# Mutating an antibody Fv against an Smr domain-containing protein from Longimonas

The binder covers a mostly helical face of the target, an Smr domain-containing protein from Longimonas, and spreads onto neighbouring loops and the C-terminal tail. Charged side chains alternate with small nonpolar patches across this surface. Every structure and outcome here is computed, and none has been tested by experiment.

Target sequence: MIQLDDDGTTVTLDLHGLTVDEALAVTRRTLDLAEARGRVTLKVIHGHSTSGTPGQRTIKTALYNALEQGFLQRYQSNHHRQQGALILSLGVAQTNTAERIRSTEVWPP

Starting Fv: VH: EVQLQQSGAELVRPGASVKLSCTASGFKHTTALFHWVKQRPEQGLEWIGRITPNRGTTEYDPSFQGKATITADTSSNTAYLELSSLTSEDTAVYYCTREDYEYGSRRFYWGQGTSVTVSS VL: DIQMTQSPASLSASVGETVTITCRASGNFLRFFAWYQQKQGKSPQLLVYNDDILADGVPSRFSGSGSGTQYSLKINSLQPEDFGSYYCQHDGVLWTMTFGGGTKLEVK

Predicted complex (target, then binder):
């Protein structure tokens, strides 16, 4: 089961335990819904691990590649990198009590 | 009862532009994405792109970049498709479709389609 | 990216026959697989969603099955109103709408 929390302002998505492709798909869907429901922040938890093999794809490297040249590219100037997480600034709140994003809307991918 | 109502048929000349509309009603959620789909005569279905309400974020199939522009007006639950520089290849029926969610299922509801005919 | 191969592209059958249409995807993360029927001049109509759940009002002679990369639509005992085009659809890892190429089911 995917771990997702939506408090009406910040959406927190934990990608721990997913494959890279699953993580990208869930992140993309969660971002779509967070934007649609006027959330302010999307926090994507990807963990601390880096590949021990040069060039090996991880959730972290895939997310950073999406920031540079993929579906996250519009957030190149509106994000913050934390240890183990990527935080996207989506804008100011546009919907006060819009329905909470449920994990069943983003998972399974 | 959920419904997607599309604007009427268009007969247009090559080189012109056209803007189609799709208005949603009866849906529980105002936050689902709108998609546009093209179907040329006797051909299959082609996804054009989608728009995220509120933020207005769009994504297009690469083959429709520069041809299609999708916009929305969330206050009227209406999505729009603008097609530019029309040619005979743009003669098609254009469908809008919209997600509605129930327990992790994605169900797409379809409008009735808008016929666009490009002729000299 | 994920490609859909729908087969057959066309199919001739008689009323009363049972037919099967298949879709194969190039990837293994498919979710929300759906089947649509489209009659001449009409919009696509949902038949099956979530792989095997019949939409409201769809006769029980239709059934969907499959998992992973291969999915099938079976129509038992064809009726005259079943002739037309059929499309599979999924939104896999890209969360877009990806359609199979279609199957035109014609009366023999």
């Amino acid at each position: 089961m995917i771990q997702l929390d939506d408090d009406g302002t910040t959406v927190t998505l934990d990608l721990h335990g997913l494959t890279v492709d699953e993580a990208l798909a869930v992140t993309r869907r969660t971002l779509d819904l967070a934007e649609a429901r006027g959330r302010v922040t999307l926090k994507v938890i990807h963990g601390h691990s880096t590949s021990g093999t040069p060039g090996q794809r991880t959730i972290k490297t895939a997310l950073y590649n999406a920031l540079e040249q993929g579906f996250l590219q519009r957030y190149q100037s509106n994000h913050h990198r934390q240890q183990g997480a990527l935080i996207l600034s989506l804008g100011v709140a546009q919907t006060n009590t819009a329905e909470r994003i449920r994990s069943t809307e983003v998972w399974p991918p | 009862e959920v419904q997607l109502q599309q604007s009427g048929a268009e007969l247009v000349r090559p080189g012109a532009s056209v803007k189609l509309s799709c208005t949603a009603s009866g849906f529980k959620h105002t936050t689902a994405l709108f998609h546009w789909v093209k179907q040329r005569p006797e051909q299959g279905l082609e996804w054009i792109g989608r728009i995220t309400p509120n933020r207005g974020t769009t994504e297009y199939d690469p083959s429709f970049q520069g041809k299609a522009t999708i916009t929305a007006d969330t206050s009227s639950n209406t999505a729009y498709l603008e097609l530019s520089s029309l040619t005979s290849e743009d003669t098609a029926v254009y469908y809008c479709t919209r997600e509605d969610y129930e327990y992790g299922s994605r169900r797409f509801y379809w409008g009735q389609g808008t016929s666009v005919t490009v002729s000299s | 990216d994920i490609q859909m191969t729908q087969s057959p592209a066309s199919l001739s059958a008689s009323v009363g026959e049972t037919v099967t249409i298949t879709c194969r995807a190039s990837g293994n993360f498919l979710r929300f697989f759906a089947w649509y029927q489209q009659k001449q001049g009409k919009s696509p109509q949902l038949l099956v969603y979530n792989d095997d759940i019949l939409a409201d009002g769809v006769p029980s002679r239709f059934s969907g099955s499959g998992s992973g990369t291969q999915y099938s639509l079976k129509i038992n005992s064809l009726q005259p109103e079943d002739f037309g085009s059929y499309y599979c659809q999924h939104d896999g890892v890209l969360w877009t709408m990806t359609f199979g190429g279609g199957t035109k089911l014609e009366v023999k």

Numbering runs sequentially along each chain, with no antibody scheme applied. Binder residues are labelled VH or VL.

At the start, CDR-H2 sits over the end of a target helix, around Glu35 and Ala36, and VH Arg50 forms a salt bridge with target Asp32. CDR-H3 meets target Arg29, while VL reaches target Asp21, Ala25 and Pro108. Each step mutates the baseline, meaning the best design so far, and is compared with it.

## Step 1: VH T57I and T58I

Together, VH T57I and T58I are predicted to enhance affinity. In CDR-H2, VH Thr57 rests against target Arg74; isoleucine keeps that contact and also reaches target Glu35, plausibly using its larger nonpolar surface against the aliphatic stems of both. VH position 58 has no lasting contact before or after.

Elsewhere, VL Phe32 meets target Arg29, VH Thr31 eases away from target Ala36 and Arg37, and VL Trp95 loses its hydrogen bond to the target Ala25 backbone. Position 57 is the likelier contributor, though it is not tested alone. Both mutations enter the baseline.

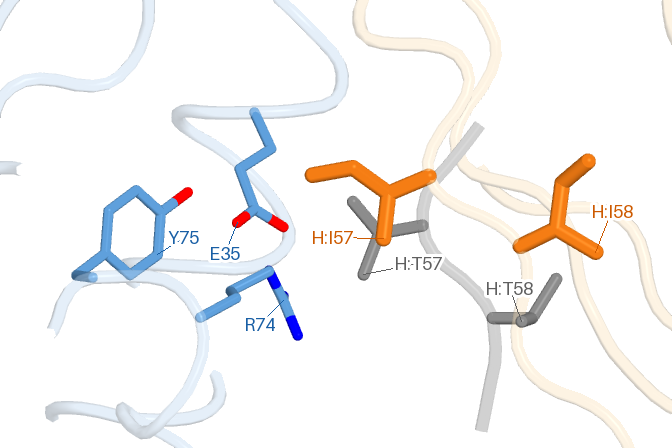
VH T57I and T58I with target Glu35, Arg74 and Tyr75, showing old side chains in gray, new ones in orange and target residues in blue. Here and below, any dashes link polar atoms that lie close in one sampled model; the text counts only contacts that most of the models share.

## Step 2: VH R55E and Y101S

VH R55E with Y101S appears to compromise predicted binding severely. In the baseline, VH Arg55 lies along target Glu35, Gly38, Gly91 and Gln94 and hydrogen-bonds to the backbone of target Arg39, Leu90 and Val92. VH Tyr101, in CDR-H3, covers target Arg29, Leu33 and Glu105.

The variant cannot be placed reliably, so its contacts are unknown. Glutamate cannot donate hydrogen bonds to backbone carbonyls as arginine does, and serine gives up the ring's surface. Either could account for the loss, and both are discarded.

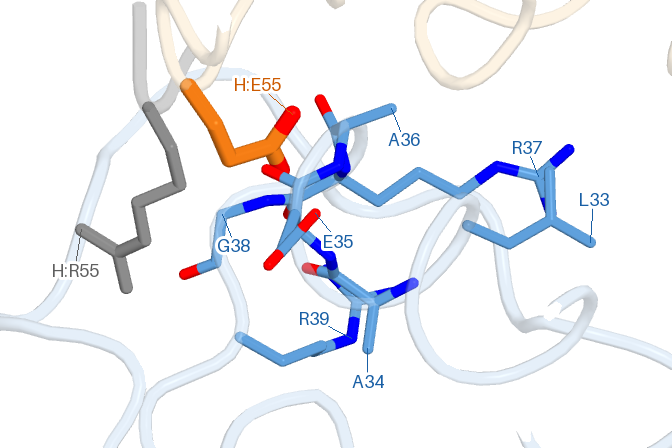
VH R55E, laid onto the baseline pose, with target residues Leu33 through Arg39.

## Step 3: VH T52G

The VH T52G variant is modelled as a far weaker binder than the baseline. VH Thr52 sits against target Glu35 and Ala36, and with glycine there no dependable binding arrangement emerges. Removing the side chain probably leaves a gap against the helix and loosens CDR-H2. Threonine stays.

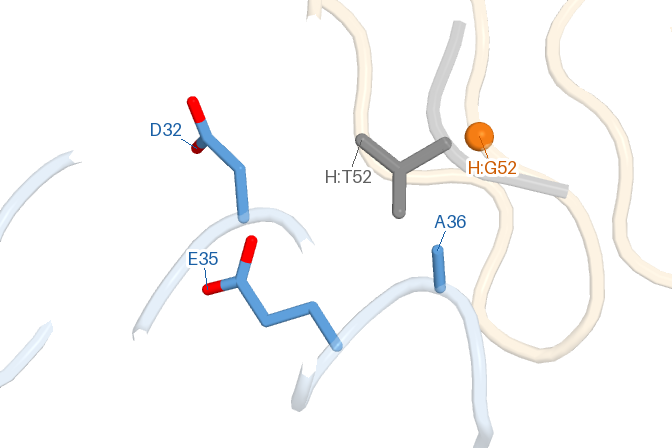
VH T52G with target Asp32, Glu35 and Ala36.

## Step 4: VH T31V and Y101R, VL V93P

Combining VH T31V and Y101R with VL V93P greatly reduces predicted affinity. Beforehand, VH Thr31 in CDR-H1 only grazes target Ala36 and Arg37, VH Tyr101 fills the patch beside target Arg29, and the backbone of VL Val93 in CDR-L3 hydrogen-bonds to target Arg28.

The new complex is too uncertain to read. An arginine beside target Arg29 could be repelled, and proline could distort CDR-L3, but the causes cannot be separated. None of these mutations is kept.

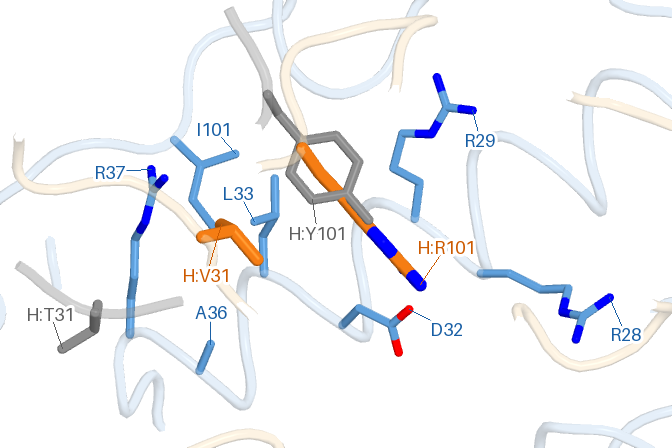
VH Y101R and T31V, laid onto the baseline pose, with target residues including Arg29, Leu33, Ala36 and Arg37.

## Step 5: VH Y101W

VH Y101W appears to boost binding in the prediction. Tryptophan keeps the tyrosine's contacts with target Leu33 and Glu105 and gives up target Arg29. The broader indole may cover the leucine better.

CDR-H2 adjusts as well: VH Asn54 gains hydrogen bonds to the backbone of target Gln94 and Thr95, while VH Arg55 lets go of target Val92 and Gln94. Some of the benefit may therefore be indirect. Tryptophan joins the baseline.

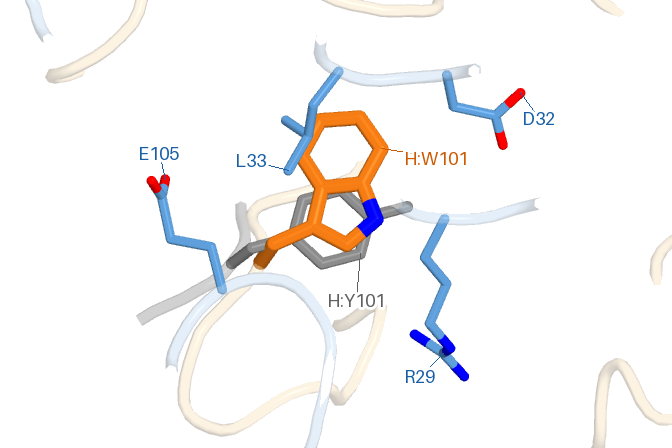
VH Y101W with target Arg29, Asp32, Leu33 and Glu105.

## Step 6: VH R106W

The VH R106W variant is predicted to bind more weakly than the baseline. VH Arg106, in CDR-H3, sits near target Arg29, an apparently unfavorable pairing of positive charges, but tryptophan finds no stable contact in its place.

The Fv repositions, bringing VH Arg50 near target Arg29 instead. VH Arg55 regains its bond to target Val92, but VH Asn54 loses those to target Gln94. The rearrangement seems to cost more than removing the charge saves, so arginine stays.

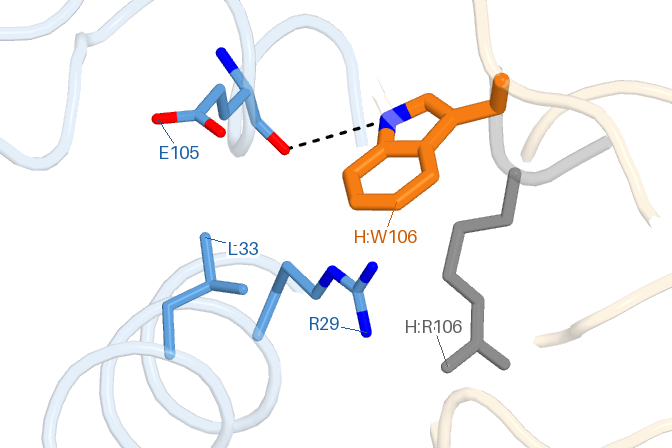
VH R106W, with the old binder laid onto the new pose, beside target Arg29, Leu33 and Glu105.

## Step 7: VH Y103D, VL L30I and F32Y

VH Y103D with VL L30I and F32Y lowers predicted affinity. VH position 103 stays clear of the target with either residue. In CDR-L1, VL Leu30 brushes target Asp21, Glu22 and Ala25, and isoleucine loses even that. VL Phe32 lies against target Trp107 and Pro108, whereas tyrosine here only skims target Arg29 and Pro109.

VL Arg31 picks up target Ala25 and Pro109, but apparently not enough to offset the looser fit. No single mutation can be blamed, and the set is dropped.

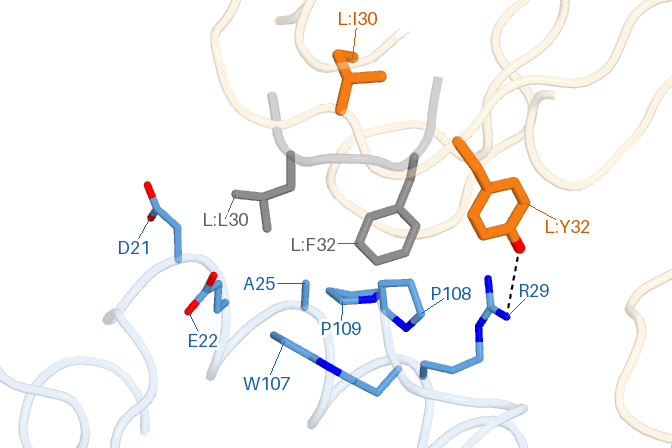
VL F32Y and L30I with target residues including Asp21, Glu22, Arg29, Trp107, Pro108 and Pro109.

## Step 8: VH T31I, N54A and R106M

VH T31I, N54A and R106M together appear to damage modelled binding badly. In this baseline, VH Thr31 hydrogen-bonds to the target Ala36 backbone and touches target Thr97. VH Asn54 ties target Ala36, Gln94 and Thr95 into a hydrogen-bond network, and VH Arg106 remains near target Arg29.

The variant yields no trustworthy complex. All the replacements are nonpolar, so losing the side-chain hydrogen bonds at VH positions 31 and 54 is a reasonable suspect. The baseline is unchanged.

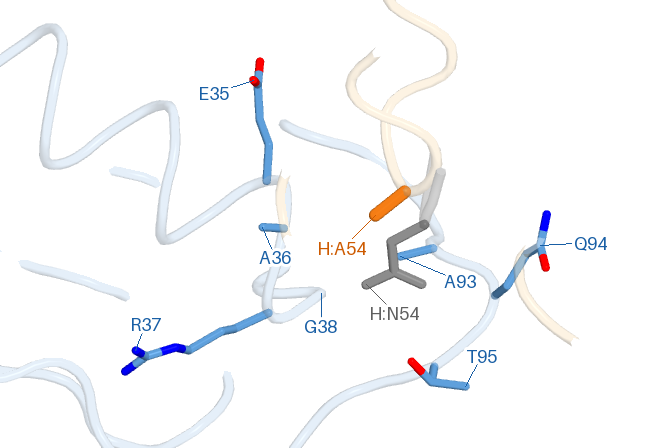
VH N54A, laid onto the baseline pose, with target Glu35 through Gly38 and Ala93 through Thr95.

## Step 9: VH T52I

The VH T52I variant is predicted to bind about as well as the baseline. Threonine now touches only target Ala36, and isoleucine adds target Glu35. VH Arg55 gains a salt bridge to that glutamate and a bond to the target Gly38 backbone, while VH Asn54 trades its bonds to the target Gln94 backbone for a different link to that residue.

Set beside the glycine result, this suggests that the position needs some bulk but can do without a hydroxyl. Threonine is retained.

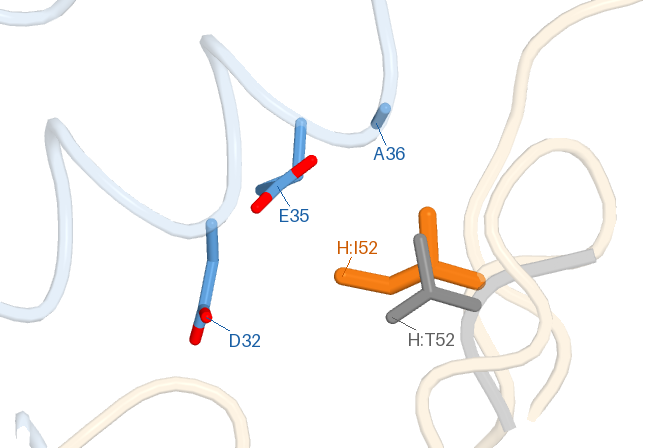
VH T52I with target Asp32, Glu35 and Ala36.

## Step 10: VH L33G and Y103F

VH L33G with Y103F sharply reduces predicted affinity. VH Leu33, in CDR-H1, leans on target Asp32, and glycine loses that contact. Neither ring at VH position 103 engages the target.

The Fv settles differently, separating VH Trp101 from target Glu105 and VL Phe32 from target Trp107. The leucine may prop up the surrounding interface, although the pairing leaves that unproven. Neither mutation is kept.

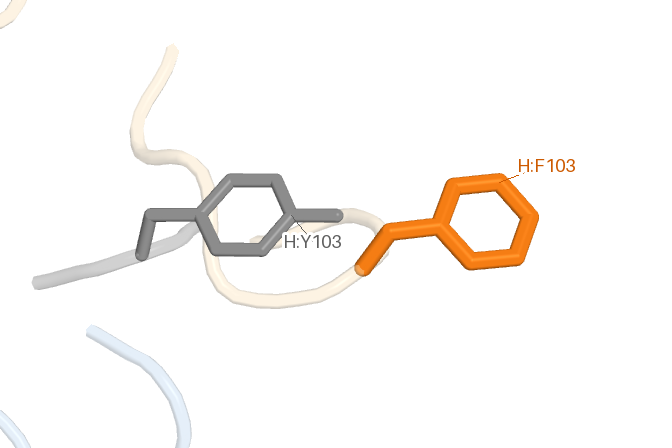
VH Y103F, with the old binder laid onto the new pose and no target residue near enough to draw.

## Step 11: VH Y103M, VL V93D

VH Y103M with VL V93D appears to weaken predicted binding drastically. VH Tyr103 has no persistent target contact, VL Val93 only brushes target Arg28, and the variant has no reliable placement.

Those sparse contacts do not explain so large a loss. Aspartate might seem a natural partner for the arginine, but any benefit is invisible in this combination. Both mutations are set aside.

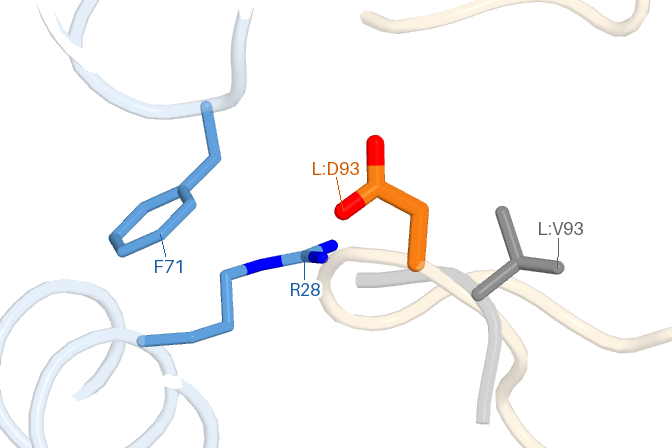
VL V93D, laid onto the baseline pose, with target Arg28 and Phe71.

## Step 12: VH E59Y and R106Y, VL F32G

The variant carrying VH E59Y and R106Y with VL F32G is modelled as a much weaker binder. In the baseline, VH Glu59 in CDR-H2 forms a salt bridge with target Arg74, VH Arg106 neighbours target Arg29, and VL Phe32 rests on target Trp107 and Pro108.

No convincing complex results. Giving up a salt bridge and an aromatic contact on opposite sides of the site is plausibly too much at once. The baseline stands.

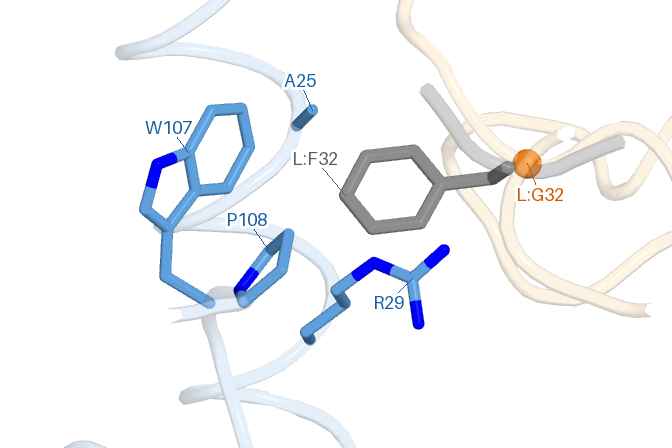
VL F32G, laid onto the baseline pose, with target Ala25, Arg29, Trp107 and Pro108.

## Step 13: VH E99Q, VL F32Y and W95G

VH E99Q with VL F32Y and W95G enhances predicted affinity. VH Glu99, in CDR-H3, has by now lost its starting salt bridge to target Arg29, and glutamine lightly touches that arginine. At VL position 32, the ring moves from target Trp107 and Pro108 to Pro108 and Pro109. VL Trp95 only skims target Arg28, and glycine stays marginally in touch with it and target Asp32.

VH Arg55 and Arg106 gain hydrogen bonds to the backbone of target Ala34 and Pro108, respectively, while VH Trp101 loses target Glu105. Shedding a bulky, little-used tryptophan may let the loops settle, but the credit belongs to the set. VL F32Y also features in the unfavorable step 7, so its effect depends on, or is masked by, its companions. All three mutations are carried forward.

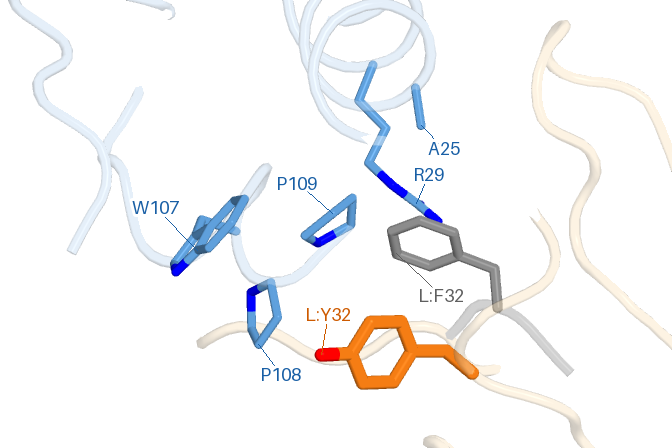
VL F32Y with target Ala25, Arg29, Trp107, Pro108 and Pro109.

## Step 14: VH P53F

VH P53F appears to be very damaging to predicted binding. VH Pro53 makes only a glancing contact with target Gln94, yet with phenylalanine the Fv cannot be positioned with any certainty. Proline probably shapes the CDR-H2 turn that presents VH Asn54 and Arg55, and it is retained.

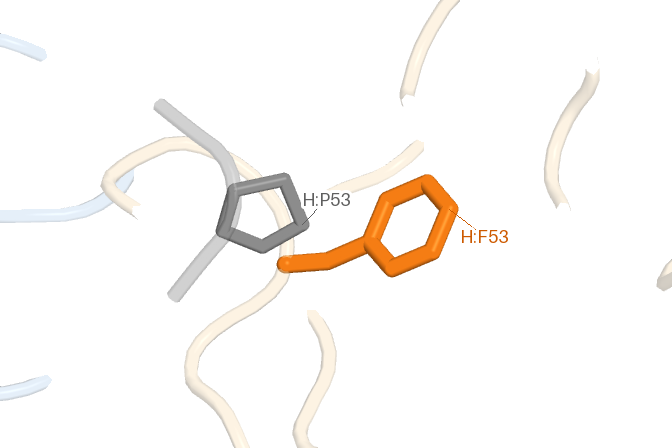
VH P53F, with no target residue near enough to draw.

## Step 15: VL F29T

The VL F29T variant is predicted to be a stronger binder than the baseline. VL Phe29 lies against target Asp21 and Glu22, while threonine makes no lasting contact. VL Arg31 now meets target Pro108 and hydrogen-bonds to the Pro109 backbone, VL Tyr32 exchanges target Pro109 for Arg29, and VH Arg106 loses its bond to target Pro108.

A nonpolar ring may be a poor match for that acidic patch, and removing it seems to let CDR-L1 reseat. The mutation is kept.

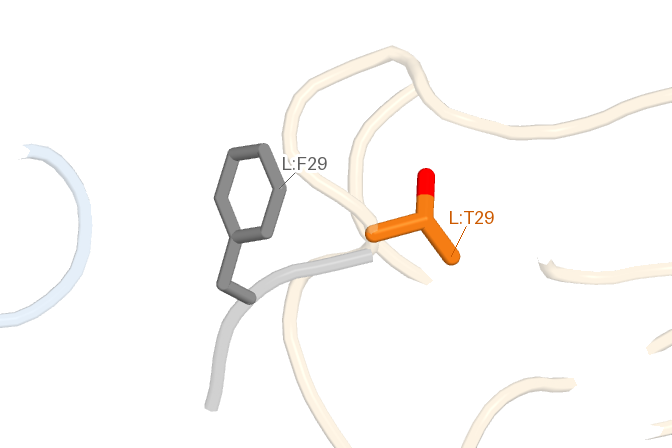
VL F29T, with the old binder laid onto the new pose and no target residue near enough to draw.

## The resulting design

The best design overall carries VH T57I, T58I, E99Q and Y101W with VL F29T, F32Y and W95G. It is predicted to bind far better than the starting Fv, and its interface is modelled with confidence.

Final Fv: VH: EVQLQQSGAELVRPGASVKLSCTASGFKHTTALFHWVKQRPEQGLEWIGRITPNRGIIEYDPSFQGKATITADTSSNTAYLELSSLTSEDTAVYYCTRQDWEYGSRRFYWGQGTSVTVSS VL: DIQMTQSPASLSASVGETVTITCRASGNTLRYFAWYQQKQGKSPQLLVYNDDILADGVPSRFSGSGSGTQYSLKINSLQPEDFGSYYCQHDGVLGTMTFGGGTKLEVK

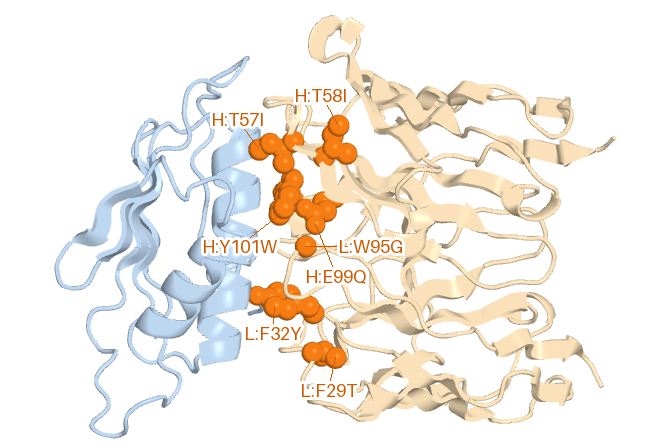
The final complex, with the target in pale blue, the binder in pale orange and side chains that differ from the start as orange spheres.

## What this target wants from a binder

The predictions favor a well-shaped CDR-H2 that satisfies exposed target backbone. VH Asn54 bonds to target Ala36, Gln94 and Thr95, and VH Arg55 bonds around target Ala34, Glu35, Arg39, Leu90 and Gly91. Supporting them are proline at VH 53, threonine or isoleucine at VH 52, and isoleucine at VH 57 against target Glu35 and Arg74.

Along the helix, the favored design pairs charges: VH Arg50 with target Asp32, VH Glu59 with target Arg28, and VL Asp91 with target Arg29. The CDR-L3 backbone also bonds to both arginines. Target Leu33 suits a large aromatic at VH 101, preferably tryptophan. The target's tail is held by VL Arg31 and an aromatic at VL 32, while a small polar residue does better than phenylalanine at VL 29.

The clearest things to avoid are glycine at VH 52, phenylalanine at VH 53 and tryptophan at VH 106, each unfavorable on its own. Stripping the polar groups from VH 54 or reversing the charge at VH 55 also looks risky, as does changing VH Leu33, VH Tyr103 or VL Val93, though that evidence comes only from combined mutations.